Side chain by side chain across a TRASH domain protein

The surface this binder covers, on a TRASH domain-containing protein from Verrucomicrobiota, includes an exposed strand, a neighboring helix and several loops, with charged side chains scattered around hydrophobic ones. The binder is an 80-residue minibinder. Every structure and binding effect here is computed, not measured.

Target sequence: MKHEPHPQTIMKVICLTTFAVVMTFTSALCDSVNTACPVKGRPADGRIAVPVKIAFCCQQCVDKFEKSPISFLSKVAKAPRGQCPVSGRRISKASTVLISVAVCCNGCKGKVEAEPREYLARIAKRKTGS

Starting binder: SSEELRELRDLAQRFAEMYDGVSVEVELKRYDNGNPFYKIRLYVKDEDRAEEIIERLGMFLAPFLRERGLANVIIRIILQ

Co-folded model of the target and the binder:
């Protein structure tokens, strides 16, 4: 466990600006799609985020996605362009969603912006490998 | 917080007022695992501009989100 449940360590450092590691105090950060920077693997900073667009075939698929986005990231990364990552159907009228991917620095931001699908795949892989 | 939600809602509303046929709703919701996120519904009448408008909204909100460390935001387009 890294941050959370213990008197531990983390102490709970008072998050002045970081809250990157506070023991009893948890920042407003929650379970976004990622906690580790998908580029470098270091803890991500929620203040440096990349908006990523994802298209779905209908609002019902968006509903499924938004309940647990992490569950669909592998499918999002692998889906052919023009195909809905939830249903597998061809997208004729897109239902578009924008999510945030956290990174650790501005250089990583540029990399995610250039290849969002690659880094979503890395996020998905880390969740299953953890 | 309720104050943070109100500020985000006010900011999103100011964005929507810049465009004809655009409106927004902001809610505090939870994923299945219980963690909170802000859900922003962006209502757009002009389908041809919807993709541009969601990108502009993302850029417009980015400074506020960055300042507050808010990464858990989902914006979805709804065509009217």
């Amino acid at each position: 466990m890294k941050h959370e449940p213990h008197p531990q360590t983390i102490m709970k450092v008072i998050c002045l600006t970081t809250f990157a590691v506070v023991m009893t105090f948890t920042s407003a950060l929650c379970d976004s799609v990622n906690t580790a920077c998908p580029v470098k693997g270091r803890p991500a900073d929620g203040r440096i985020a990349v908006p990523v667009k994802i298209a779905f075939c209908c609002q019902q698929c968006v509903d499924k996605f938004e309940k647990s986005p992490i569950s669909f990231l592998s499918k999002v990364a692998k889906a052919p362009r023009g195909q809905c990552p939830v249903s597998g159907r061809r997208i004729s009228k897109a239902s578009t969603v924008l999510i945030s991917v956290a990174v650790c620095c501005n250089g990583c931001k540029g990399k995610v912006e250039a290849e969002p699908r690659e880094y979503l795949a890395r996020i998905a892989k880390r969740k299953t490998g953890s | 917080s309720s104050e943070e939600l109100r500020e985000l809602r006010d900011l999103a509303q100011r964005f929507a007022e810049m465009y004809d046929g655009v409106s927004v709703e902001v809610e505090l919701k939870r994923y299945d695992n219980g963690n909170p996120f802000y859900k922003i519904r962006l209502y757009v009448k002009d389908e041809d501009r919807a993709e541009e408008i969601i990108e502009r909204l993302g850029m417009f909100l980015a400074p506020f989100l960055r300042e507050r460390g808010l990464a858990n935001v989902i914006i979805r387009i709804i065509l009217q």

Each trial is compared with the running best, initially the starting binder. Target residues are labelled as such, and all others are the binder's.

Q: Pro36, in the second strand, has no steady target contact. Can I order P36M without losing binding?

A: No, predicted binding drops. The variant cannot be placed reliably on the target. Contacts don't explain this, though proline may help shape the strand.

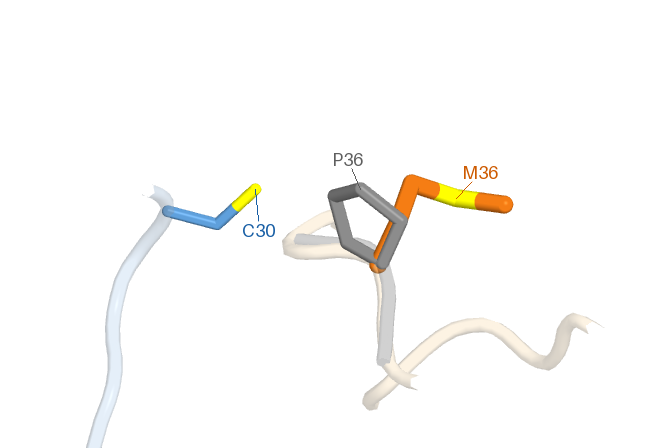
P36M overlaid on the earlier pose near target Cys30, with the old side chain gray, the new one orange and the target blue. Throughout, dashed lines are the polar contacts of just the one model drawn; the description keeps to bonds found in a majority of the models.

Q: Leu79, in the final loop, makes no lasting contact. Should I prioritize L79P?

A: Yes, predicted binding rises sharply, and this becomes the running best. Pro79 rests against target Gln59, and its ring may steady the backbone just beyond the third strand.

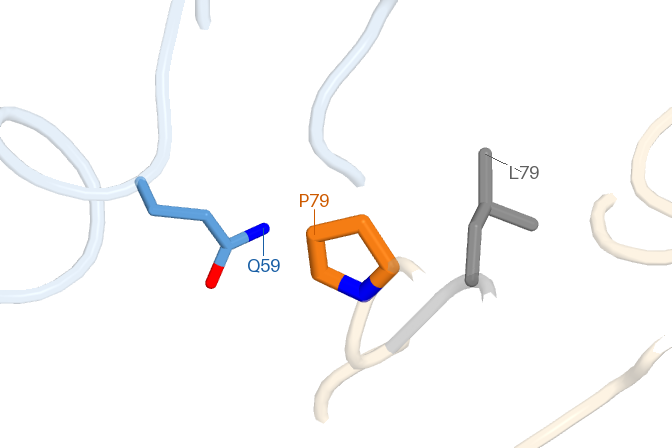
L79P beside target Gln59, with the old binder overlaid on the new pose.

Q: Tyr31, in the first strand, lies against target Lys67 and Pro69. Does binding rise after Y31M?

A: No, it is predicted to fall. Met31 keeps target Pro69 but loses Lys67, although Arg76 gains packing against target Glu66. A flexible chain probably covers this patch less well than a broad ring.

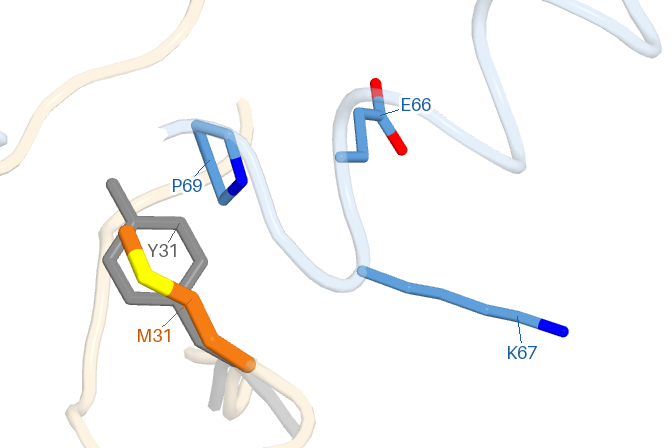
Y31M with target Glu66, Lys67 and Pro69.

Q: Ser1 starts the chain, without a stable contact. Would S1N make the binder better?

A: Probably not; predicted binding looks unchanged. Asn1 finds no partner either, so serine stays.

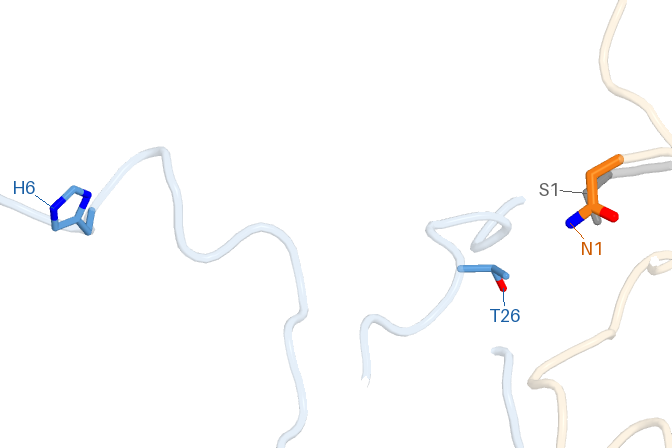
S1N with target His6 and Thr26.

Q: Ile75, in the third strand, packs against target Leu98 and hydrogen-bonds to it backbone to backbone. Is I75F safe to order?

A: No, predicted binding drops steeply, and no dependable pose emerges. The larger ring may crowd the paired strands.

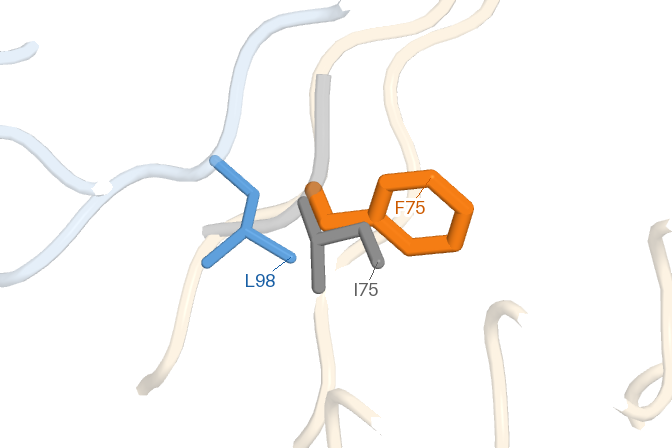
I75F with target Leu98.

Q: Glu55, in the second helix, packs and forms a salt bridge with target Lys53, while loop residue Leu70 has no steady partner. Should I prioritize E55D with L70N?

A: Yes, predicted binding rises, and both carry forward. The shorter Asp55 keeps the same contacts, and Asn70 grazes target Gly46. Neither substitution can be credited alone.

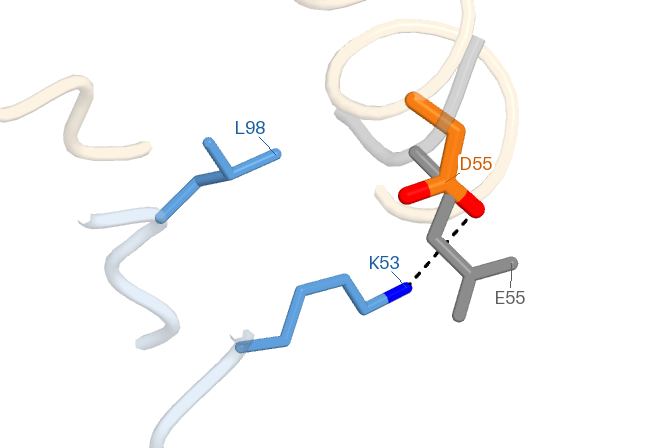
E55D with target Lys53 and Leu98.

Q: Ile75 still pairs with target Leu98. Does binding rise after I75D?

A: No, it falls heavily in the prediction, leaving the pose uncertain. Burying a charge beside leucine is costly, and aspartate suits strands poorly. Together with I75F, this suggests that both shape and hydrophobicity matter here.

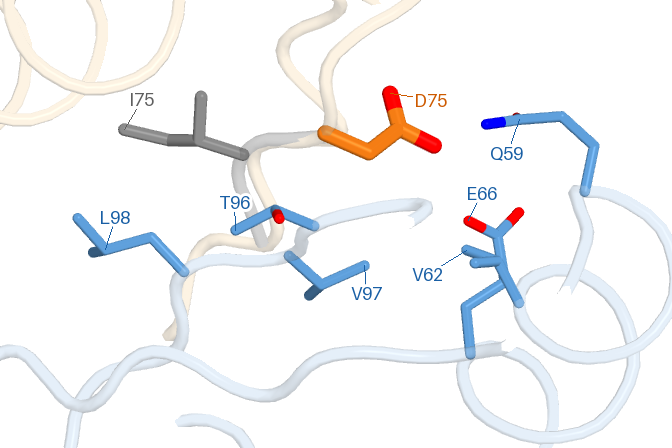
I75D overlaid on the earlier pose, near target Val62, Val97 and Leu98.

Q: Ile53, in the second helix, has no persistent target contact. Would I53L improve the binder?

A: Probably, yes; computed binding improves, and Leu53 joins the running best. It makes no steady contact itself, but Ile54 now reaches target Val97, perhaps through subtle repacking of the helix.

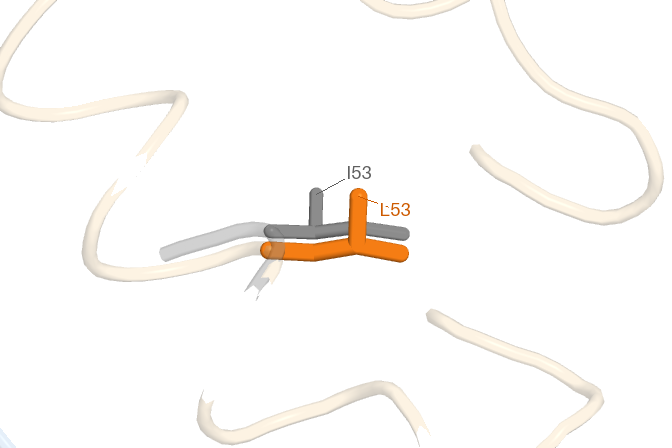
I53L, with no target residue close enough to draw.

Q: Phe60, in the same helix, also lacks a target partner. Can I order F60Y without losing binding?

A: Yes, binding is expected to hold steady. The added hydroxyl picks up no target contact, and Phe60 stays.

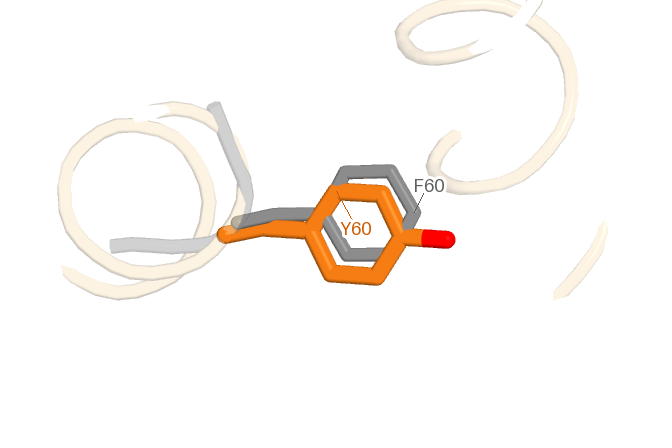
F60Y, with no target residue in drawing range.

Q: Loop residues Asn70 and Ile78 brush target Gly46 and Gln59, respectively. Does N70L with I78V deserve priority?

A: Yes, modelled binding rises, and both are kept, restoring the original Leu70. The new side chains skim the same partners, so the contacts neither explain the gain nor assign it to one substitution.

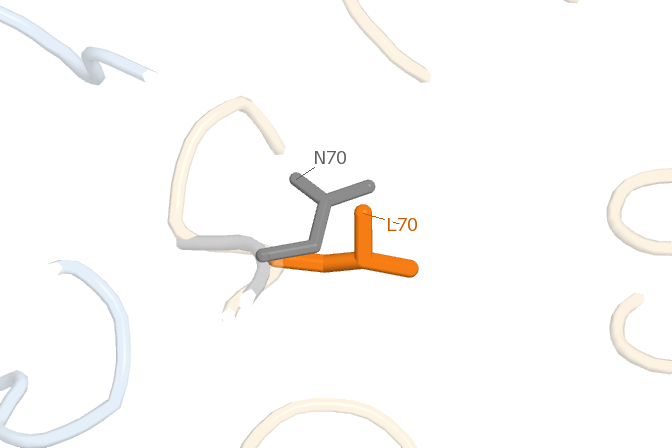
N70L, with no target residue near enough to show.

Q: Tyr31 covers target Lys67 and Pro69, while loop residue Asp32 packs against that lysine and bonds to it backbone to backbone. Does binding rise after Y31G with D32Y?

A: No, predicted binding falls sharply, with no trustworthy pose. Glycine removes the ring and loosens the strand, while tyrosine may distort the loop. Either could be responsible.

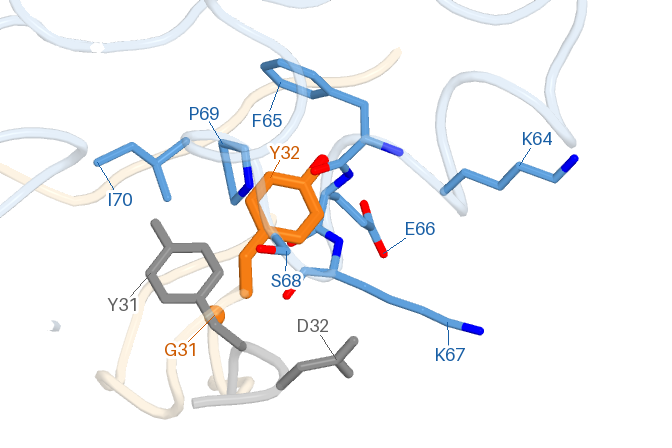
Y31G and D32Y overlaid on the earlier pose, near target Glu66, Lys67 and Pro69.

Q: Glu47, in the second helix, forms a salt bridge with target Lys93. Arg76, in the third strand, meets the target through hydrogen bonds to Gln59, packing against Val62 and salt bridges to Asp63 and Glu66. Would E47Y with R76L help?

A: Probably not; the prediction is far worse, and the pose shifts. Tyr47 leans on target Lys93 and bonds to target Ala94's backbone, while Leu76 touches target Val62, Ser95 and Val97. Ile77 and Pro79 let go of target Gln59. New contacts, including a salt bridge from Lys29 to target Glu66, apparently cannot replace the lost polar network.

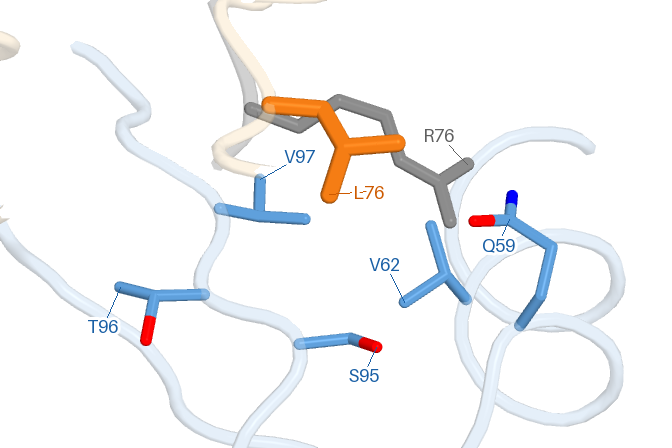
R76L with target Gln59, Val62, Ser95 and Val97, the old binder overlaid on the new pose.

Q: Tyr31 sits against target Lys67 and Pro69, and loop residue Asn33 has no regular contact. Can I safely order Y31F with N33D?

A: No, binding is predicted to drop. Phe31 keeps both partners and Asp33 gains none, so the cause is unclear. The missing hydroxyl or the added charge could matter.

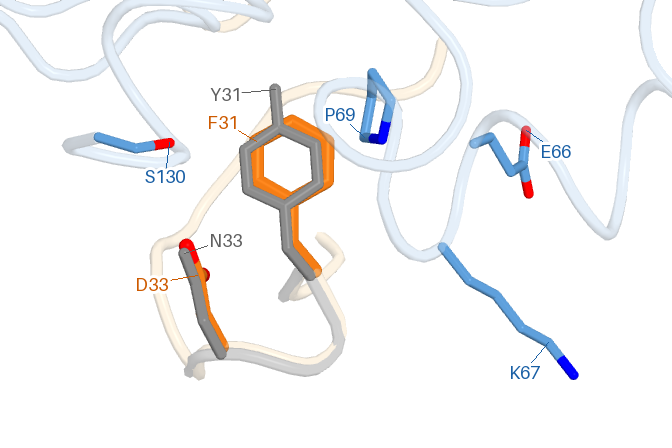
Y31F and N33D with target Glu66, Lys67, Pro69 and Ser130.

Q: Lys39, in the second strand, packs and pairs its charge with target Glu66, which is also part of Arg76's network. Should I prioritize K39L with R76K?

A: No, computed binding falls a long way. Leu39 retains only packing, though Lys29 gains a bridge to target Glu66. Lys76 keeps the salt bridges but loses target Gln59 and Val62, and Ile77 also loses its bond to that glutamine. Charge alone may not replace arginine's branched, hydrogen-bonding tip, but K39L could share the blame.

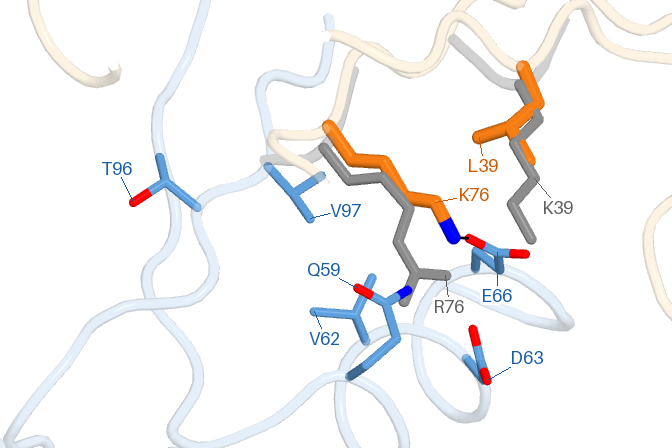
R76K and K39L with target Gln59, Val62, Asp63 and Glu66.

Q: Loop residue Ala71 lightly touches target Asp31, Ser32, Gly46, Ser100 and Ala102. Does binding rise after A71N?

A: No, the prediction stays flat, and alanine remains. Asn71 packs against target Gly46 and bonds to its backbone, and Arg66 no longer sits near the like-charged target Lys109. The cost of stripping water from asparagine may cancel these gains.

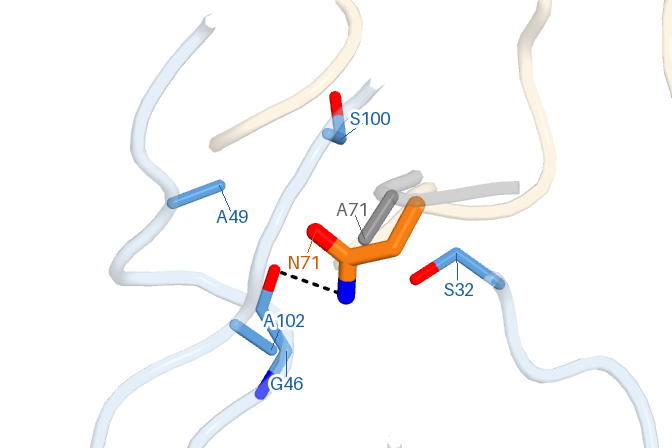
A71N with target Ser32, Gly46, Ser100 and Ala102.

Q: Glu51, in the second helix, forms a salt bridge with target Lys53 and both packs and hydrogen-bonds with target Thr96. Loop residue Asn72 skims target Asp31 and Ser32. Would E51D with N72E be better?

A: Probably not; predicted binding is much weaker. Asp51 keeps the bridge but loses the threonine, and Arg76 loses its bond to target Gln59's backbone. Aspartate may be too short, while Glu72, still only brushing its neighbors, may repel target Asp31.

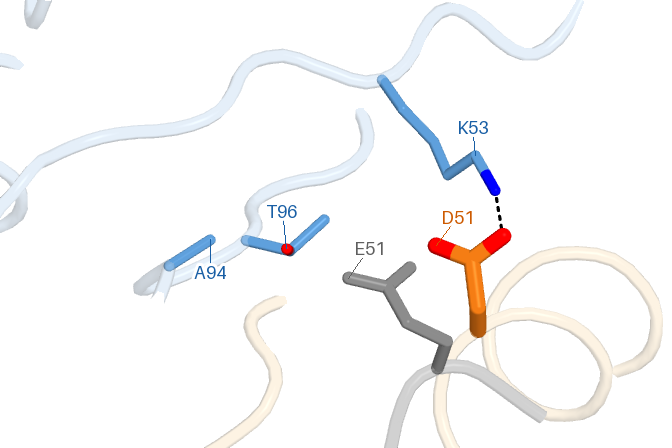
E51D with target Lys53, Ala94 and Thr96.

Q: Arg76 engages target Gln59, Val62, Asp63 and Glu66. Can I order R76P without worry?

A: No, expected binding drops severely, and no reliable pose is found. Proline offers none of arginine's polar contacts and probably disrupts the strand too.

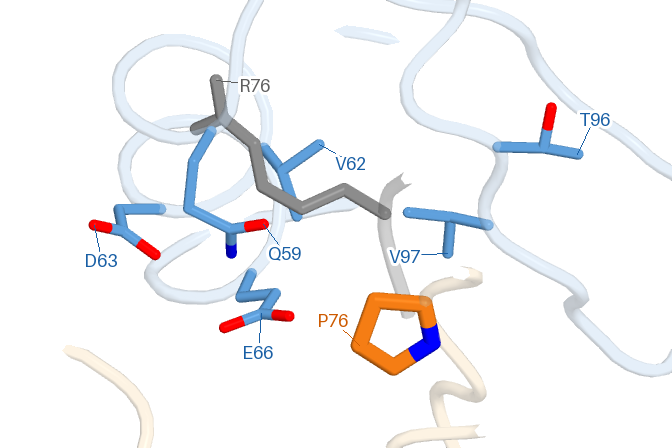
R76P with target Gln59, Val62, Asp63 and Glu66.

Q: Glu51 links target Lys53 and Thr96, while Val73, in the third strand, grazes target Leu98, Ile99 and Ser100. Is E51L with V73I worth prioritizing?

A: No, predicted binding falls steeply. Leu51 still rests on the threonine but loses the salt bridge and hydrogen bond, and Ile73 keeps the same faint contacts. Position 51 seems to need both reach and charge, though neither trial there changes it alone.

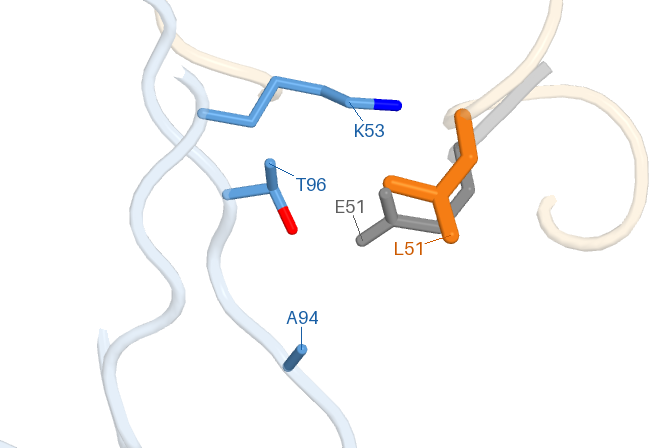
E51L with target Lys53, Ala94 and Thr96.

Q: Asn35, in the second strand, has no consistent contact. Does binding rise after N35R?

A: No, modelled binding stays level, so the substitution is not kept. Arg35 forms a salt bridge with target Asp31, but immobilizing a long side chain may offset the benefit.

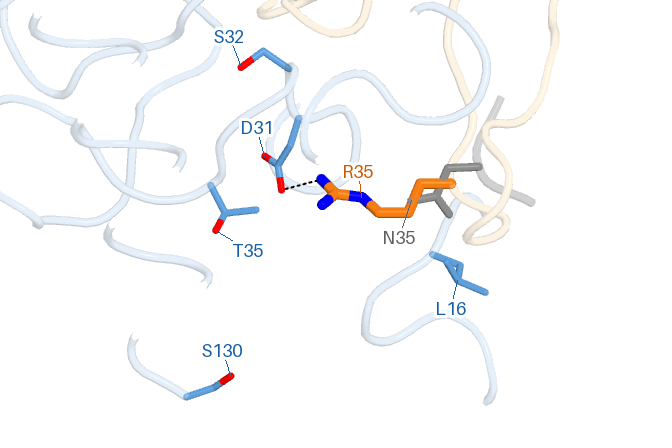
N35R with target Asp31, Ser32 and Thr35.

The best design overall carries I53L, E55D, I78V and L79P. It is predicted to bind far better than the start, with a confidently modelled interface.

Final binder: SSEELRELRDLAQRFAEMYDGVSVEVELKRYDNGNPFYKIRLYVKDEDRAEELIDRLGMFLAPFLRERGLANVIIRIVPQ

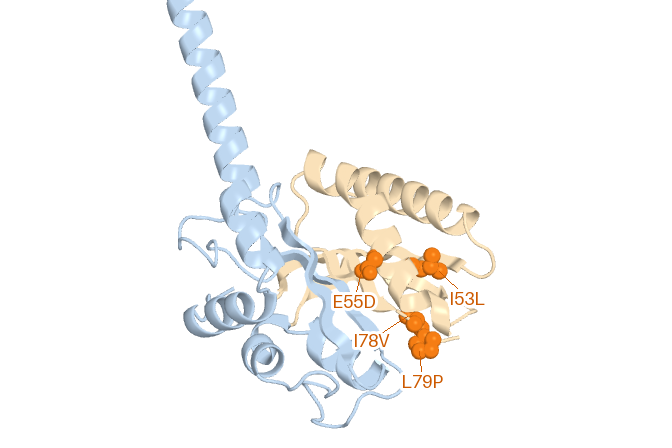
The final complex, with the target pale blue, the binder pale orange and side chains that differ from the start as orange spheres.

The predictions favor a binder strand that pairs with target Leu98 and Thr96 through Ile75 and Ile77, with a compact, branched hydrophobic side chain at 75. Against the target's helix, they favor arginine at 76 for charge and hydrogen bonding, lysine at 39, and tyrosine's ring at 31 beside Asp32's backbone bond. Acids at 47, 51 and 55 meet the target's lysines, with glutamate's length apparently useful at 51, while Ile54 supplies hydrophobic packing. Proline at 79 and leucine at 53 each improve predicted binding.

The predictions argue against a large ring or an acid at 75, proline at 76, and methionine at 31 or 36. Less certainly, because those substitutions come in pairs, they disfavor trimming the polar contacts at 39, 47, 51 and 76. Extra polar contacts at 35 and 71 bring no predicted gain, so preserving the central network comes first.